User: The target is a leucine-rich repeat-containing N-terminal plant-type domain-containing protein from Pentapetalae, possibly just one domain: MNLTGTIPPHLGNLSFLVRLEFGNNSFHGTLPQELSRLRRLTRVSFANNIFVGTIPSWFGSLSKLQRMRLNGNQFSGSIPTAIFNLSALQGIDLSQGRS

The starting antibody Fv has these heavy and light chains: VH: QVQLQESGPGLVAPSQSLSITCTVSGFSLSKFPMNWVRQPPGKGLEWLGMIRKDGSTSYNSALKSRLSISKDNSKSQVFLKMNSLHTDDTARYYCARSVLGLFPYWGQGTTVTVSS VL: DIVLTQSPASLSASVGETVTITCRASGNIYNYLAWYQQKQGKSPQLLVYYTSPLIDGVPSRFSGSGSGTQYSLKINSLQPDDFGSYYCQHYYSSITFGGGTKLEIK

Predicted structure:
């Protein structure tokens, strides 16, 4: 599947979501702040797209998050310290290059 | 704001026991593992052990027989006890909060001198 | 248990120089390698996670690299604030710190 476009901010209204799987597409733009409303998320993947901007600090508000993949994008900057406040976190991949 | 503060005896005689308290604020001990790390004067960092969210512990194998880590979630306190002290146990003792085996948050440490 | 060997144990350098500190693991740690800076009299501060990504607030003149058993931290254009001790730490199978590298002003 090779979807294009941006992540719609209205996705943040789907408060029942436990997982977001947008990996391996051609999505661009930034990750909308409205996703911080999805407090039930345990897994997110935005891996292997063309997202830009900084890695959002609002990921730190997703208190149930266990797995997070942002690898293979064009994010810039350093890792927000807020991510280290995620008490349920089991794994992260924030690299912008494959190793 | 995450804060960690160690409090210990300063000076302890050889063969006695060491007790250090780490008081935390800005988070719950039920949500994060806590670790003890020491640093002898002029030397490197040595991980001593951890207490997990559920109260289970793991220790540095070389020191395991002398170490005990416990906590009181309601008082926001983590405790280190070390028995049978030697002068080699002179060090700065840190508590640190971990996630994924990483230590982004440390206390300022407390110095313990083991001397007659 | 995997042992981390840092080199050099100490080095002297001037402001503006570029230095590289190495960390060798006795077995593959699959990039689960972090770097810490400790300034004199202070607690350690996490700089690098998973070999290369920098923690927020760390200057871009720091760069981590490596794979397998060989890892390094490079500091370009040293600033006065960069002097202190540096520790690698793996978190692959257990928690172990390297012996440290003391970086002193020449």
């Amino acid at each position: 599947m090779n979807l294009t476009g941006t992540i719609p901010p209205h996705l943040g209204n789907l408060s029942f979501l436990v997982r977001l799987e947008f990996g391996n597409n051609s999505f661009h733009g930034t990750l909308p702040q409205e996703l911080s409303r999805l407090r039930r998320l345990t897994r997110v993947s935005f891996a292997n797209n063309i997202f830009v901007g900084t890695i959002p600090s609002w990921f730190g508000s997703l208190s149930k998050l266990q797995r997070m993949r942002l690898n293979g994008n064009q994010f810039s900057g350093s890792i927000p310290t807020a991510i280290f406040n995620l008490s349920a976190l089991q794994g992260i991949d924030l690299s912008q290059g494959r190793s | 704001q995450v804060q960690l503060q160690e409090s210990g005896p300063g000076l302890v005689a050889p063969s006695q026991s060491l007790s250090i308290t780490c008081t935390v604020s800005g988070f719950s001990l039920s949500k994060f593992p806590m670790n003890w790390v020491r640093q002898p004067p002029g030397k490197g960092l040595e991980w001593l052990g951890m207490i997990r969210k559920d109260g289970s512990t793991s220790y540095n194998s070389a020191l395991k027989s002398r170490l005990s880590i416990s906590k009181d979630n309601s008082k926001s306190q983590v405790f280190l006890k070390m028995n049978s002290l030697h002068t080699d146990d002179t060090a700065r003792y840190y508590c640190a909060r971990s996630v994924l085996g990483l230590f982004p948050y440390w206390g300022q440490g407390t110095t313990v001198t083991v001397s007659s | 248990d995997i042992v981390l060997t840092q080199s050099p144990a100490s080095l002297s350098a001037s402001v503006g120089e570029t230095v590289t500190i190495t960390c060798r693991a006795s077995g593959n740690i699959y990039n689960y390698l972090a770097w810490y800076q400790q300034k004199q009299g202070k607690s350690p501060q996490l700089l690098v996670y998973y070999t290369s990504p920098l923690i927020d607030g760390v200057p871009s003149r720091f760069s981590g690299s490596g794979s397998g058993t060989q890892y390094s931290l490079k500091i370009n254009s040293l600033q006065p604030d960069d002097f202190g001790s540096y520790y690698c730490q793996h978190y692959y199978s257990s928690i172990t710190f390297g012996g440290g590298t003391k970086l002193e002003i020449k």

Where do they meet?

Expert: Every structure and binding effect here is a prediction, and nothing is measured. Numbering runs sequentially along each chain.

The site centres on target Phe84 and Asn85 in a helix, with nearby loops and a short strand. Heavy CDR-H3 meets the helix, CDR-H1 and CDR-H2 reach target Ser87, and light CDR-L2 lies along target Ser78 and Ile79. Each design is compared with the incumbent, the best so far.

User: What does heavy arginine 97 to lysine do?

Expert: It scores below the start, which remains the incumbent. Heavy Arg97 hydrogen-bonds to target Asn85 and the Phe84 backbone, while the lysine design has no reliable pose. Lysine keeps the charge but may lack the reach and branched hydrogen-bonding group to serve both partners.

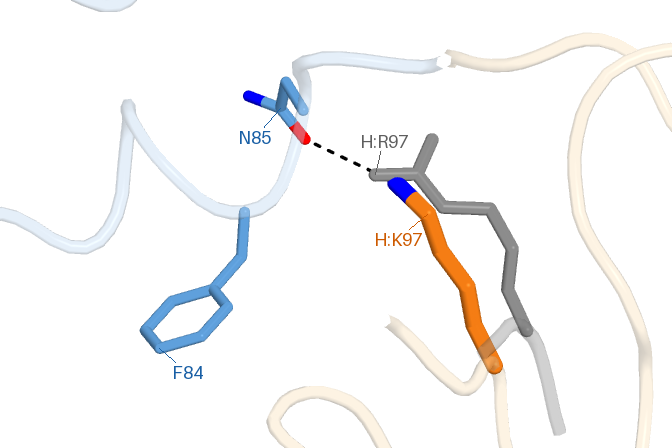
Heavy arginine 97 (gray) to lysine (orange), with target Phe84 and Asn85 (blue). Dashes in these pictures mark polar contacts in a single prediction; the text goes by what most predictions agree on, which may be fewer bonds.

User: And heavy leucine 102 to lysine with light isoleucine 55 to tyrosine?

Expert: That design is expected to be a much weaker binder. In the incumbent, light Ile55 rests against target Phe84 and heavy Leu102 grazes it. The new contacts are uncertain. Charge or bulk beside that ring could be responsible, but the mutations cannot be separated.

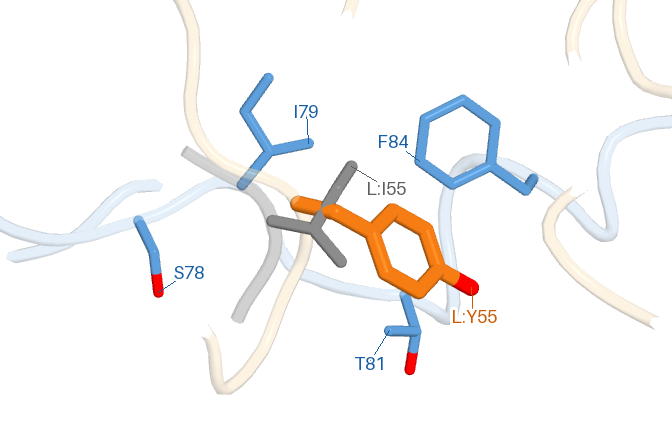
Light isoleucine 55 to tyrosine, overlaid on the earlier pose, near target Ile79 and Phe84.

User: What about heavy phenylalanine 32 to histidine?

Expert: It scores far below the incumbent. Heavy Phe32 lies against target Asn85 and Ser87, and a smaller, more polar ring probably fits less well, though the design cannot be placed with confidence.

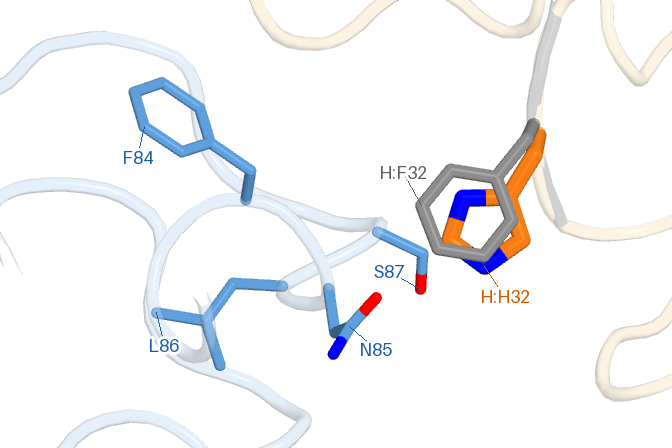
Heavy phenylalanine 32 to histidine, overlaid on the earlier pose, near target Asn85 and Ser87.

User: And heavy phenylalanine 32 to tyrosine?

Expert: A much weaker binder is expected here too, with no dependable pose. Tyrosine adds only a hydroxyl, so both results suggest that the spot beside target Asn85 and Ser87 prefers a wholly nonpolar ring.

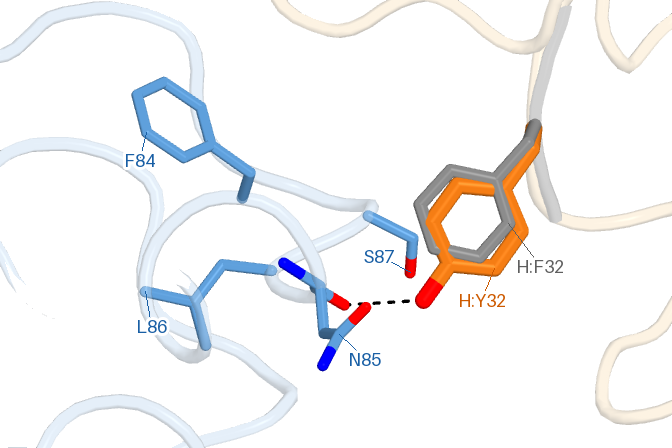
Heavy phenylalanine 32 to tyrosine, beside target Asn85 and Ser87.

User: How does heavy valine 99 to leucine fare with light leucine 54 to phenylalanine?

Expert: The pair scores above the start and becomes the incumbent. Heavy Leu99 keeps valine's contact with target Phe84 and also reaches Leu89, while heavy Lys31 gains contact with target Ser87. Light Phe54 retains leucine's backbone hydrogen bond to target Ile79. The longer heavy side chain plausibly covers the hydrophobic patch better, but neither mutation is tested alone.

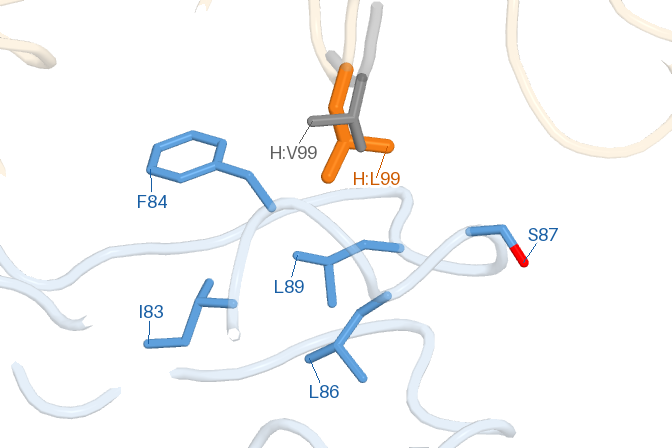
Heavy valine 99 to leucine, with target Phe84, Ser87 and Leu89.

User: On this background, what does heavy arginine 97 to lysine do?

Expert: It scores far below the new incumbent. Arginine's hydrogen bonds to target Phe84 and Asn85 again give way to an uncertain pose, suggesting that positive charge alone is insufficient.

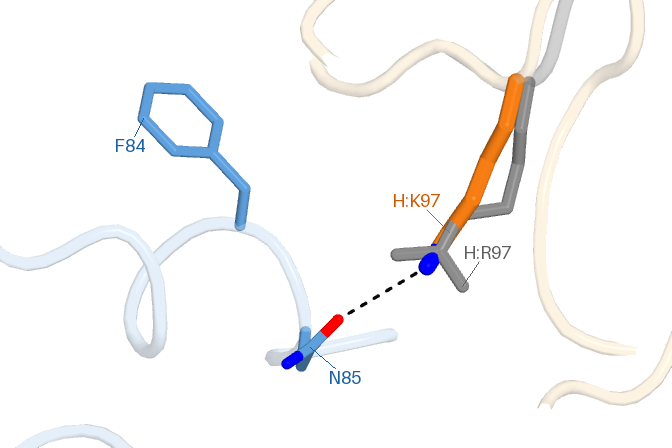
Heavy arginine 97 to lysine, beside target Phe84 and Asn85.

User: What about heavy tyrosine 105 to leucine with light serine 52 to glutamate?

Expert: This is expected to be a weaker binder, so neither is kept. Heavy Tyr105 brushes target Thr81 and Asn85, whereas leucine finds no lasting contact. Light Ser52 has no steady partner, and glutamate only skims target Gln96, Gly97 and Arg98. Heavy Lys31 also loses target Ser87, and heavy Arg97 its bond to the target Phe84 backbone. Either mutation could cause those indirect losses.

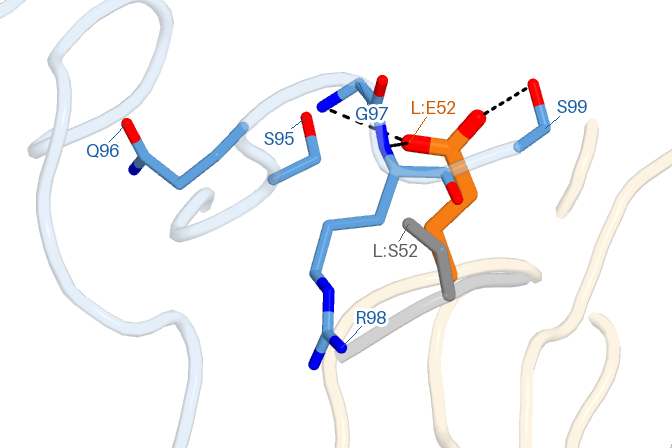
Light serine 52 to glutamate, near target Gln96, Gly97 and Arg98.

User: And heavy lysine 53 to serine with heavy leucine 99 to tyrosine?

Expert: Together they score far below the incumbent. Heavy Lys53 hydrogen-bonds to the target Ser87 backbone, and heavy Leu99 nestles against target Phe84 and Leu89. Serine may be too short or tyrosine too bulky, but with two mutations and no trustworthy pose, the cause stays open.

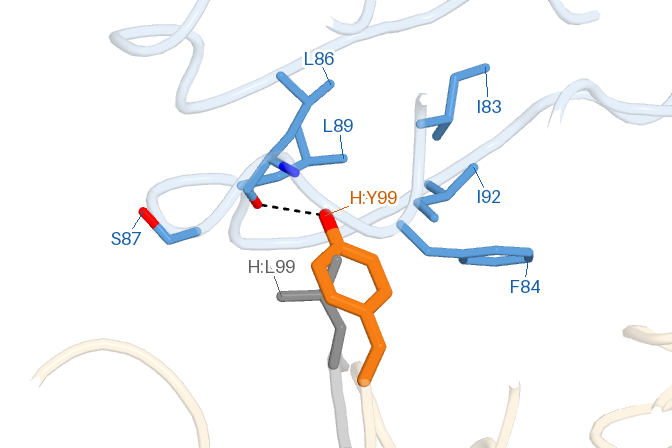
Heavy leucine 99 to tyrosine, among target Phe84, Leu89 and Ile92.

User: What does light proline 53 to isoleucine do?

Expert: It is expected to give a stronger binder and is carried forward. Proline sits against target Ile79 and Ser95, while isoleucine only grazes those and Gly97, so its own contacts do not explain the gain. However, light Leu46 now meets target Phe84, and light Ser52 contacts target Gly97 and forms a backbone hydrogen bond with Arg98. Removing proline's constraint may let CDR-L2 settle against the target.

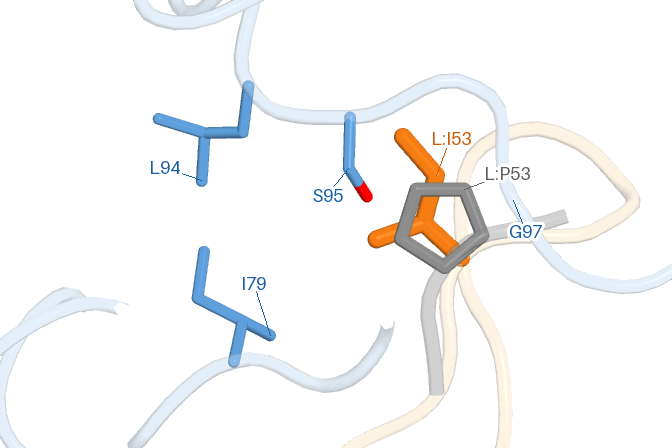
Light proline 53 to isoleucine, with target Ile79, Leu94, Ser95 and Gly97.

User: How about heavy tyrosine 105 to asparagine?

Expert: That scores far below the incumbent, in which heavy Tyr105 now leans on target Thr81. Asparagine makes no persistent contact, like leucine earlier, so the ring's reach may matter.

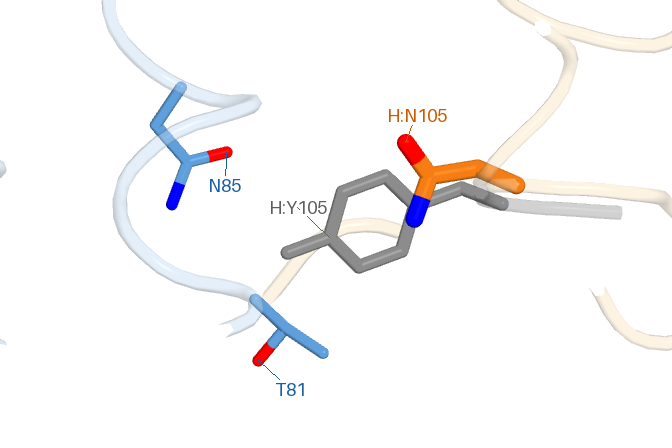
Heavy tyrosine 105 to asparagine, near target Thr81 and Asn85.

User: And heavy arginine 97 to isoleucine with light phenylalanine 54 to isoleucine?

Expert: The prediction is a much weaker binder, with no settled pose. Isoleucine's side chain cannot replace heavy Arg97's hydrogen bonds to target Phe84 and Asn85. Light Phe54, besides its backbone bond to target Ile79, now rests on target Arg98, so removing its ring could also contribute.

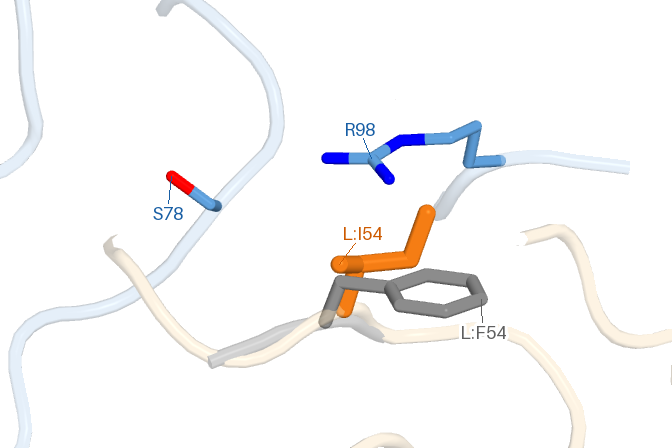
Light phenylalanine 54 to isoleucine, overlaid on the earlier pose, near target Ser78 and Arg98.

User: What about light tyrosine 49 to lysine?

Expert: This design scores far below the incumbent. Light Tyr49, a framework residue, presses against target Ile79 and Phe84. Lysine's placement is uncertain, but burying a charge between those nonpolar residues is probably costly.

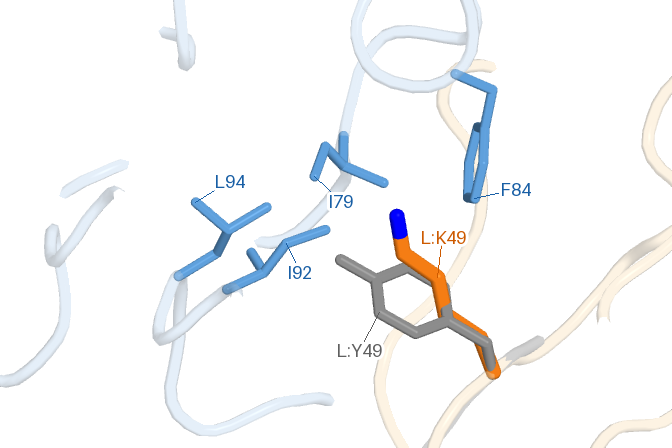
Light tyrosine 49 to lysine, overlaid on the earlier pose, near target Ile79 and Phe84.

User: And light serine 52 to glutamate on its own?

Expert: A weaker binder is expected. Serine's contact with target Gly97 and backbone bond to Arg98 dwindle to a glancing touch on Arg98. Light Asp56 and Phe62 lose hydrogen bonds to target Ile79 and Arg98 respectively, and light Ser63 loses target Ser99. The larger side chain seems to disturb a close fit, outweighing any attraction to the arginine.

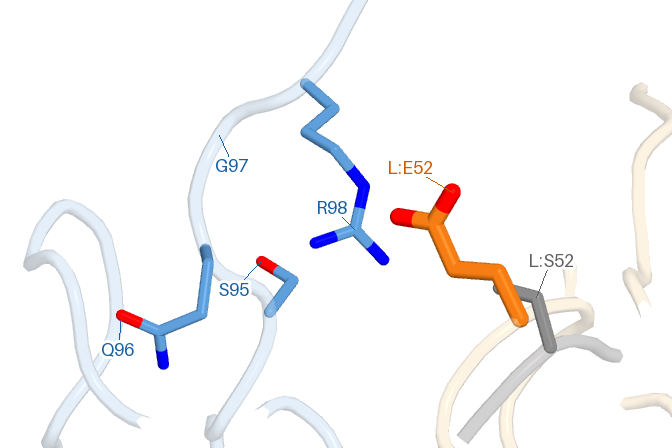
Light serine 52 to glutamate, beside target Gly97 and Arg98.

User: What does heavy leucine 100 to aspartate do?

Expert: It scores far below the incumbent. Leucine lies across target Leu89, Gln90 and Ile92, while aspartate scarcely reaches Gly91 and Ile92. Heavy Leu99 also loses target Leu89. A short, charged side chain appears poorly suited to this largely hydrophobic surface.

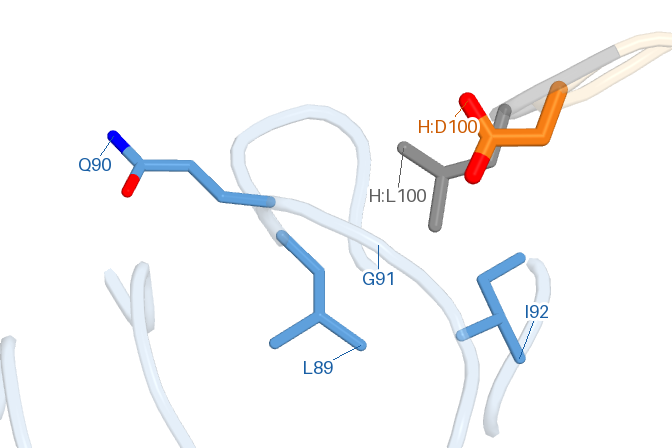
Heavy leucine 100 to aspartate, with target Leu89, Gln90, Gly91 and Ile92.

User: What about light tyrosine 49 to leucine?

Expert: This is expected to be a much stronger binder and becomes the incumbent. Leucine keeps tyrosine's contact with target Phe84 but gives up Ile79, which light Ile53 now covers. Light Phe54 adds a backbone hydrogen bond with target Gly77, although light Asp56 loses its packing against target Ser78 and light Phe62 its bond to target Arg98. Given the lysine result, a smaller side chain that stays nonpolar may let the neighbouring loop fit more snugly.

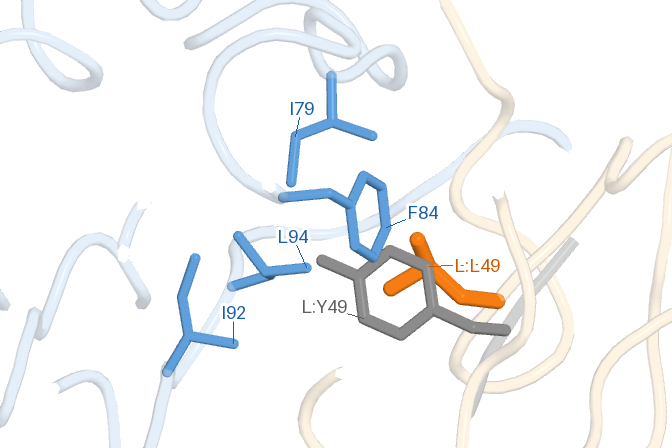
Light tyrosine 49 to leucine, among target Ile79, Phe84, Ile92 and Leu94.

User: Which design is best overall?

Expert: The one combining heavy valine 99 to leucine with light tyrosine 49 to leucine, proline 53 to isoleucine and leucine 54 to phenylalanine. It scores far above the start, and its interface is confidently predicted.

Its sequence is: VH: QVQLQESGPGLVAPSQSLSITCTVSGFSLSKFPMNWVRQPPGKGLEWLGMIRKDGSTSYNSALKSRLSISKDNSKSQVFLKMNSLHTDDTARYYCARSLLGLFPYWGQGTTVTVSS VL: DIVLTQSPASLSASVGETVTITCRASGNIYNYLAWYQQKQGKSPQLLVLYTSIFIDGVPSRFSGSGSGTQYSLKINSLQPDDFGSYYCQHYYSSITFGGGTKLEIK

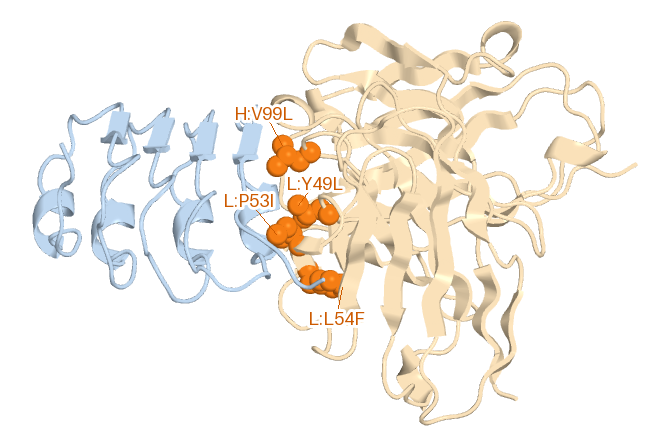
The final complex, with the target pale blue, the binder pale orange and the mutated side chains as orange spheres.

User: What does this target want from a binder?

Expert: The predictions favor a nonpolar enclosure for target Phe84, built from heavy Leu99, Leu102 and Pro104 and light Leu46, Leu49 and Ile55. Heavy Leu99 and Leu100 extend it over target Leu89. Around it, they favor arginine at heavy 97 for hydrogen bonds to the helix, phenylalanine at heavy 32 and tyrosine at heavy 105, with heavy Lys53 bonding to the target Ser87 backbone.

On the light chain, they favor close backbone pairing with target Gly77, Ile79 and Arg98, supported by a small Ser52, isoleucine rather than proline at 53, and the bonds from Phe54 and Asp56.

They argue against charge at light 49 or heavy 100, glutamate at light 52, polar rings at heavy 32, and even lysine at heavy 97.